# Reading a nanobody interface on a phage connector protein

A glutamate juts from a helix of our target, a phage gp6-like head-tail connector protein from Neisseriaceae, and three side chains of the starting nanobody converge on it. The structures we follow and the effects of every mutation are computed predictions, not measurements.

The target sequence: MKFITVEELKLWARIDEDGEPDSFFEALIEAASAVVLDHIGKPEHIGWDLKKPATMPKQVKQAVCLAAAALYADRENGNPLTPAVRAILMPLRSLPYA

The starting nanobody: QVKLEESGGGLVQAGGSLRLSCAASERLSRPLLLAWFRQAPGAEREFVAVIVVASDRTYYADSVKGRFTISRDNAKVTVYLQMNNLKREDTAVYFCAVYVLIIRGGDSSVRTYWGQGTQVTVSS

The two are predicted to dock like this:
Amino acid sequence: MKFITVEELKLWARIDEDGEPDSFFEALIEAASAVVLDHIGKPEHIGWDLKKPATMPKQVKQAVCLAAAALYADRENGNPLTPAVRAILMPLRSLPYA
Amino acid sequence: QVKLEESGGGLVQAGGSLRLSCAASERLSRPLLLAWFRQAPGAEREFVAVIVVASDRTYYADSVKGRFTISRDNAKVTVYLQMNNLKREDTAVYFCAVYVLIIRGGDSSVRTYWGQGTQVTVSS
């Protein structure tokens, strides 16, 4: 699942048009979206129905933007779960499972 | 320590085909992305192809779309790159990369593992 668009990522992260192809950003967004969802754990506990985009907390888009930007900035050692991402997700997070 | 081993590179004539393989030394618990990059002499490393593990969806650089196919073996983390209709500009060292989610004591992070690369040379 992708929680933001390539256009949203480029606008937020100030990525110029002469950078990587859109297909690379699509993959980063999908990976970042998966990591963010996994970190939240149980979206139903915060009223987020994955089948209903309107129920998605606005903080999710911000977290996914930051996470994808982190992967883009350092493709060799990028970590989408930066301190900023973790701070945004803290209020949305259920207890982690093993 | 996870190690990635690329194989399948070599010398091939333009129009020919090669199949690259990348195998992990051990099973990875939570891979996120399986990717190929390449670096031509005097150039920066560039994206070639990627699989998003959660969806099995693939993405390609425009320069290789329709000619290259990325795939994987579900039984273990082995990623392949089938390269058809090879062109001189495809000459490069090809690297595989695996992005892995690491969970430790209720915390998580992502690590990227890189292979050492395999040379692909396309002659005219």

Numbering is sequential along each chain, with no antibody scheme. That glutamate is the target's E30, met by binder S55, R57 and Y59 in CDR2. CDR1 lies against the same helix, while CDR3 reaches the target loop spanning D74 to L81. Each variant mutates the running best binder and replaces it only by ranking higher.

## 1. T112→D

We flag T112→D as probably far looser than the running best. This CDR3 threonine packs against target E76, and with aspartate no reliable pose emerges. Repulsion between two acids is a plausible cause.

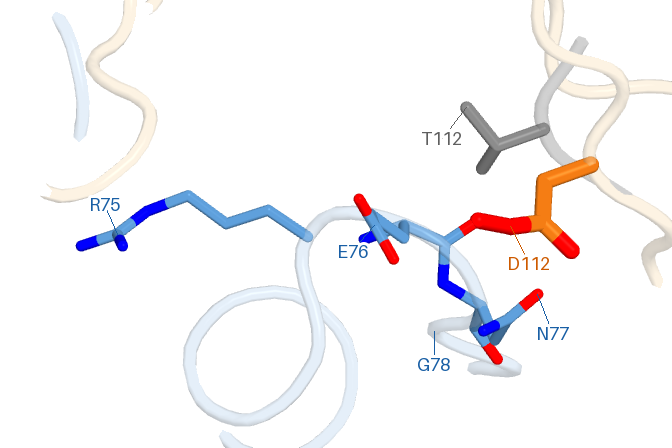
T112→D beside target R75, E76, N77 and G78, with the old side chain gray, the new one orange and target residues blue. Here and below, any dashes link polar atoms that lie close in one sampled model; the text counts only contacts that most of the models share.

## 2. G106→D + V110→A

After G106→D + V110→A, the binder is expected to gain greatly in affinity, and both mutations carry forward. In CDR3, D106 bonds through its backbone to target R86, although binder D107 loses its salt bridge there. Position 110 shifts from target P80 to N79, perhaps because alanine lets the loops settle closer. We cannot divide the credit.

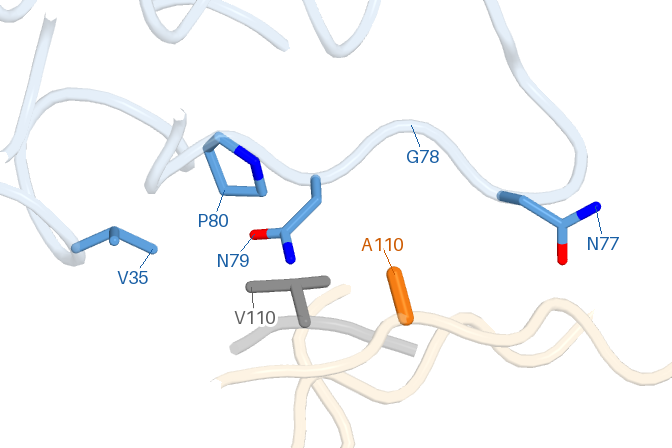
V110→A beside target V35 and N77 through P80.

## 3. L33→N + D107→Y

Taken together, L33→N + D107→Y appear to strongly disfavor predicted binding. L33 in CDR1 rests on target A31, whereas D107 only grazes target R86. The variant has no dependable pose; placing a polar amide on a nonpolar patch may be why, though the tyrosine could contribute.

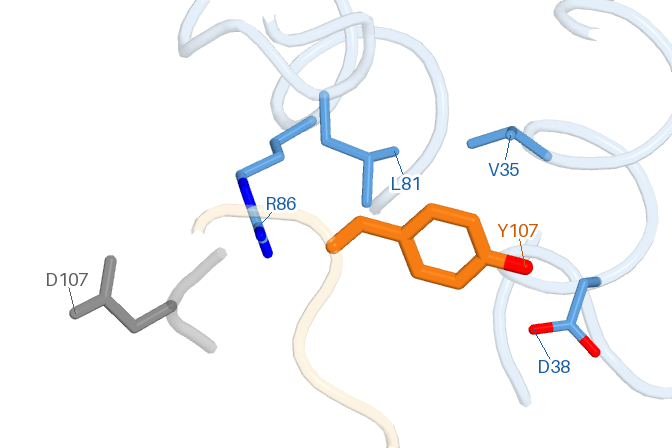
D107→Y laid onto the earlier design's pose, near target V35, D38, L81 and R86.

## 4. S55→H + I103→F

Our model suggests that S55→H + I103→F hinders recognition of the target. Serine's hydrogen bond to target E30 gives way to a glancing histidine contact. In CDR3, isoleucine packs against target L81, but phenylalanine finds no lasting partner. Both rings may be too bulky.

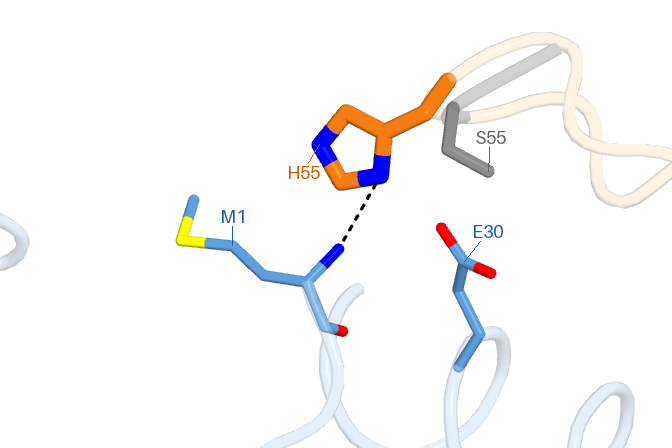
S55→H beside target M1 and E30.

## 5. Y59→F + Y99→G + S109→T

The Y59→F + Y99→G + S109→T variant, modelled with the target, is seemingly a much weaker binder, with no trustworthy pose. Phenylalanine lacks the hydroxyl of Y59, which bonds to target K2 and E30. Glycine removes a CDR3 side chain that packs on target L71 and bonds to the G78 backbone. Either loss could matter; S109 merely brushes target N79.

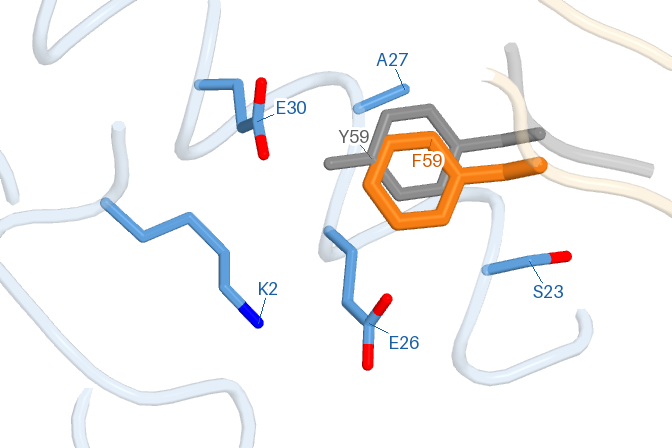
Y59→F beside target K2, S23, E26, A27 and E30.

## 6. R57→K + Y59→S + Y99→Q

The binder with R57→K + Y59→S + Y99→Q is predicted to fall far short of the running best. Again the pose is unresolved. The mutations replace the arginine that salt-bridges target E30 and remove two aromatic rings, including the one covering target S23, E26 and A27. Lost packing is a reasonable suspect.

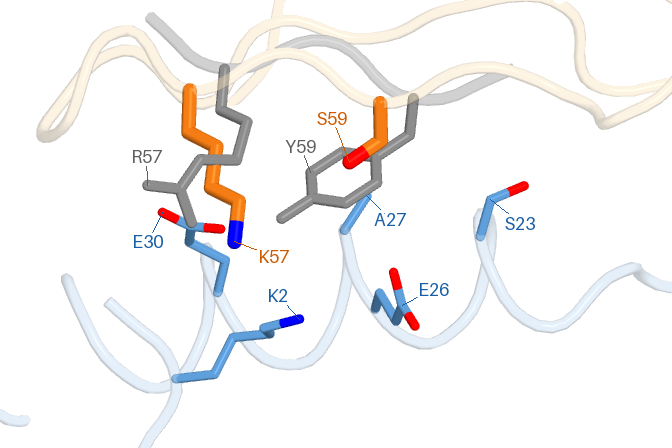
Y59→S and R57→K beside target K2, S23, E26, A27 and E30.

## 7. R57→K + L101→T

We flag R57→K + L101→T as probably much looser in the model. Lysine loses arginine's salt bridge to target E30, yet keeps a positive charge near target K2. In CDR3, the shorter, more polar threonine gives up leucine's packing on target V35 and P80. Either change could be costly.

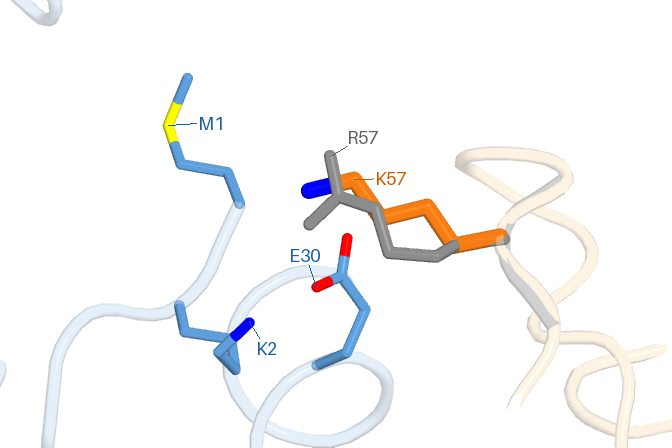
R57→K beside target M1, K2 and E30.

## 8. Y99→W

After Y99→W, the binder shows a predicted gain in affinity, and tryptophan stays. The residue leaves target L71 and G78 for F24, which binder F37 now touches too. The larger ring may help build an aromatic cluster, outweighing some contacts lost at target E76.

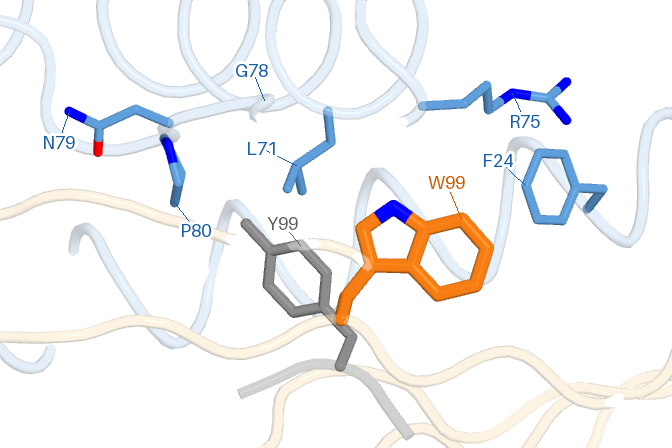
Y99→W beside target F24, L71, R75 and G78 through P80.

## 9. D107→S + A110→I

As a pair, D107→S + A110→I appear to disfavor modelled binding. Position 107 stays marginal to target R86. Isoleucine packs on target L71, G78 and P80, but binder L101 leaves target V35 and binder T112 leaves target E76. The added bulk may displace its neighbors.

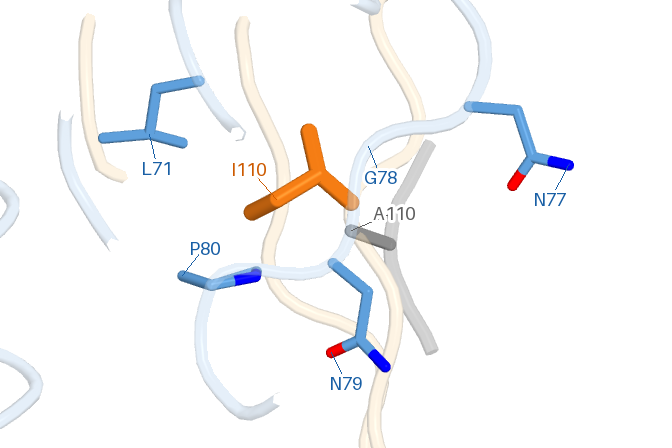
A110→I beside target L71 and N77 through P80.

## 10. Y59→H + R111→V + T112→A

Our model suggests that Y59→H + R111→V + T112→A impairs recognition. Histidine keeps tyrosine's helix packing and its bond to target E30, but misses K2. Valine loses arginine's hydrogen bond to target N77, and alanine loses threonine's contacts with target R75. Several small polar losses may add up.

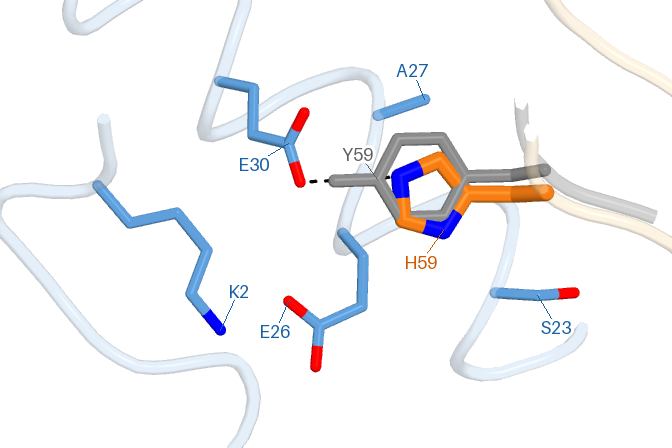
Y59→H beside target K2, S23, E26, A27 and E30.

## 11. L32→V + D106→G + R111→T

Modelled in complex, the L32→V + D106→G + R111→T variant is seemingly a weaker binder. In CDR1, valine keeps target V35 and adds A31. However, position 106 loses its faint touch on target R86, threonine drops the bond to target N77, and binder W99 leaves target F24. CDR3 looks the likelier source of trouble.

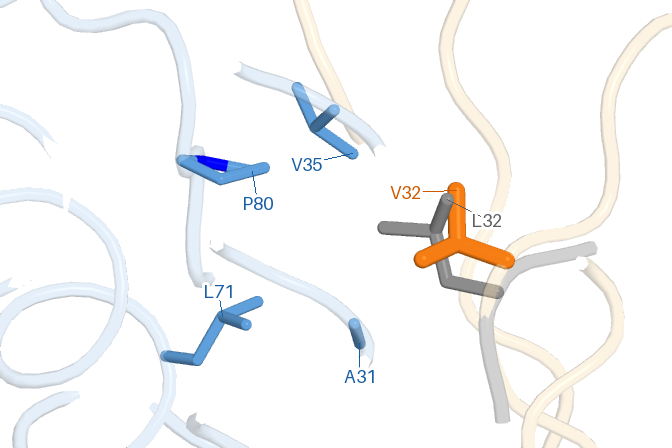
L32→V beside target A31, V35, L71 and P80.

## 12. A110→I

The binder with A110→I alone is predicted to underperform the running best. Where alanine touches target N79, isoleucine spreads over L71 and G78 through P80. Meanwhile binder L101 loses both V35 and P80 on the target. Extra contacts at one position apparently come at a neighbor's expense.

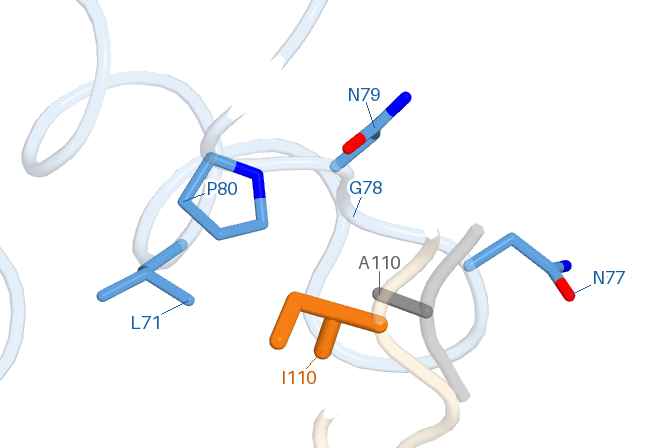
A110→I beside target L71 and N77 through P80.

## 13. Y59→E

We flag Y59→E as predicted to be far looser. Of tyrosine's five target partners, only S23 remains. This single mutation shows how much the position matters: glutamate probably suffers both from lacking the ring and from facing the target's acidic E26 and E30.

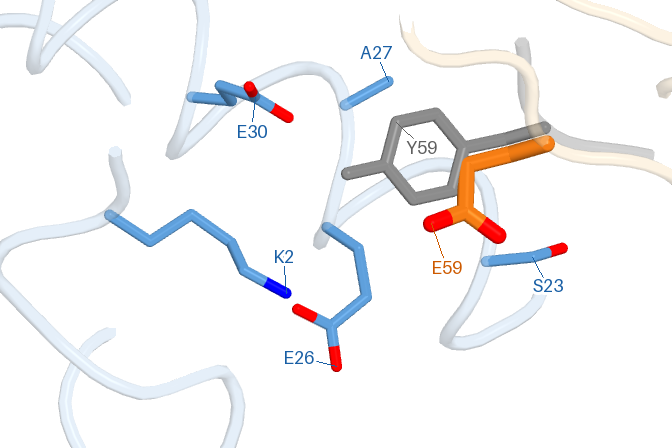
Y59→E beside target K2, S23, E26, A27 and E30.

## 14. R57→N + W99→R + S109→Y

After R57→N + W99→R + S109→Y, we expect a gain in affinity, and all three carry forward. Asparagine trades the salt bridge to target E30 for a hydrogen bond, removing the like charge near K2. R99 leaves target F24, packs on L71 and R75, and bonds to the L71 and D74 backbones. Y109 adds packing on target N77. Any of these could contribute.

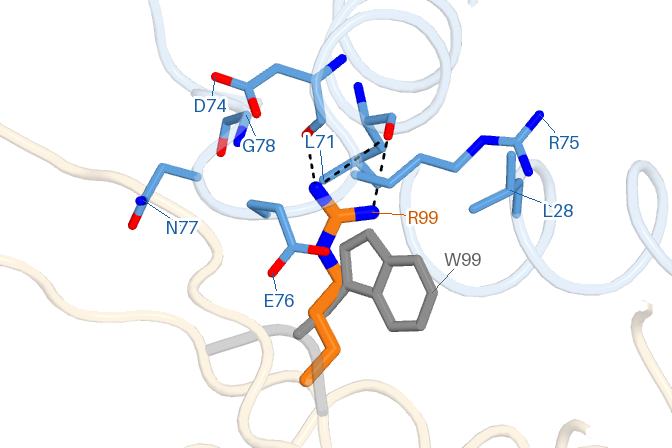
W99→R beside target L28, L71 and D74 through G78.

## 15. L32→T + D106→N

Taken jointly, L32→T + D106→N appear to sharply disfavor computed binding. Threonine loses leucine's hold on target V35, while asparagine preserves the backbone bond to target R86. The lost hydrophobic contact is the visible explanation, but removing a negative charge near that arginine may also matter.

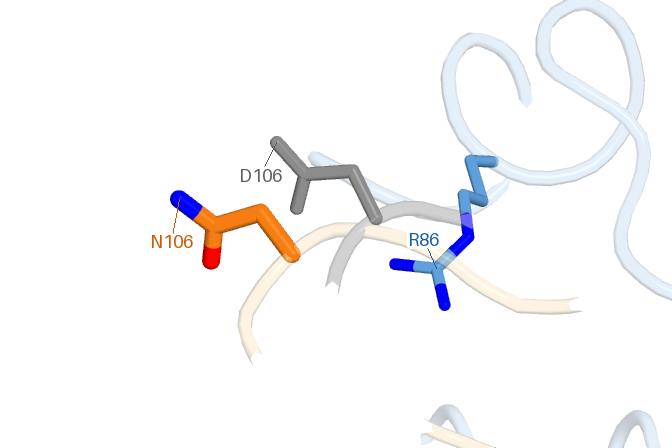
D106→N beside target R86.

## 16. Y109→S + A110→P + R111→D

Our model suggests that Y109→S + A110→P + R111→D hampers recognition. Serine gives up the packing on target N77. Proline, which has no amide hydrogen, loses alanine's backbone pairing with target G78. D111 bonds to the target's G78 and N79 backbones, but binder S108 loses N79, so the new bonds apparently fail to compensate.

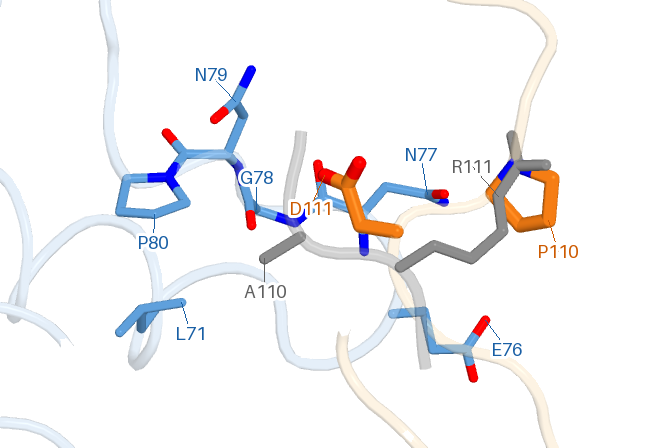
R111→D and A110→P beside target L71 and E76 through P80.

## 17. A110→R

In the modelled complex, the A110→R variant is seemingly a far weaker binder. Arginine contacts target N77, G78 and N79, but the backbone-to-backbone bond with G78 is gone. The contacts alone hardly explain so large a drop; as with isoleucine, crowding is plausible.

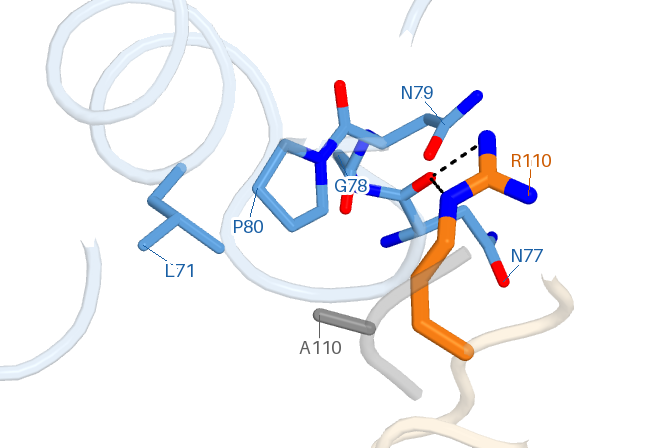
A110→R beside target L71 and N77 through P80.

## 18. R99→D

The binder with R99→D is predicted to trail the running best badly. Aspartate gains a salt bridge to target R75, but forfeits arginine's packing and its bonds to the target's L71 and D74 backbones. Since tyrosine and tryptophan also serve here, reach and bulk may matter more than pairing charges.

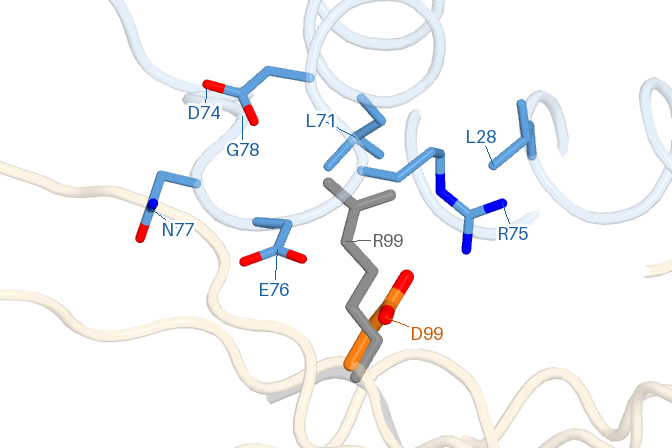
R99→D beside target L28, L71 and D74 through G78.

## What the target asks of a binder

The best design overall is variant 14, which differs from the start by R57→N + Y99→R + G106→D + S109→Y + V110→A. It is predicted to bind far better than the start, with a confidently modelled interface.

Its sequence: QVKLEESGGGLVQAGGSLRLSCAASERLSRPLLLAWFRQAPGAEREFVAVIVVASDNTYYADSVKGRFTISRDNAKVTVYLQMNNLKREDTAVYFCAVRVLIIRGDDSYARTYWGQGTQVTVSS

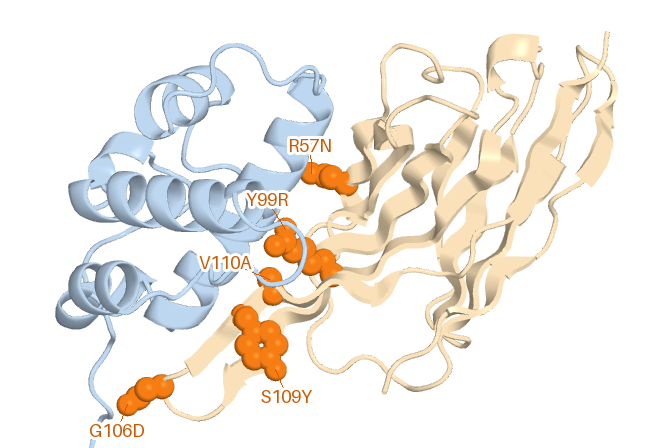
The whole final complex, with the target pale blue, the binder pale orange and side chains that differ from the start as orange spheres.

Along the target's helix, the predictions favor tyrosine at binder position 59, packing on the surface and bonding to target K2 and E30. Small polar binder residues, S55 and N57, also engage E30. Leucines at binder positions 32, 33 and 101 cover target A27, A31, V35 and P80, though these preferences come from combined mutations.

At the target's loop, they favor a large side chain at binder position 99, arginine in the best design, and a small alanine at 110. Binder D106, S108, Y109, R111 and T112 complete a largely hydrogen-bonded grip on target R75 through N79 and on R86.

The predictions argue against acids at binder positions 59, 99 and 112, bulk at 110, and polar replacements for the leucines. Judge each new contact by what it costs its neighbors.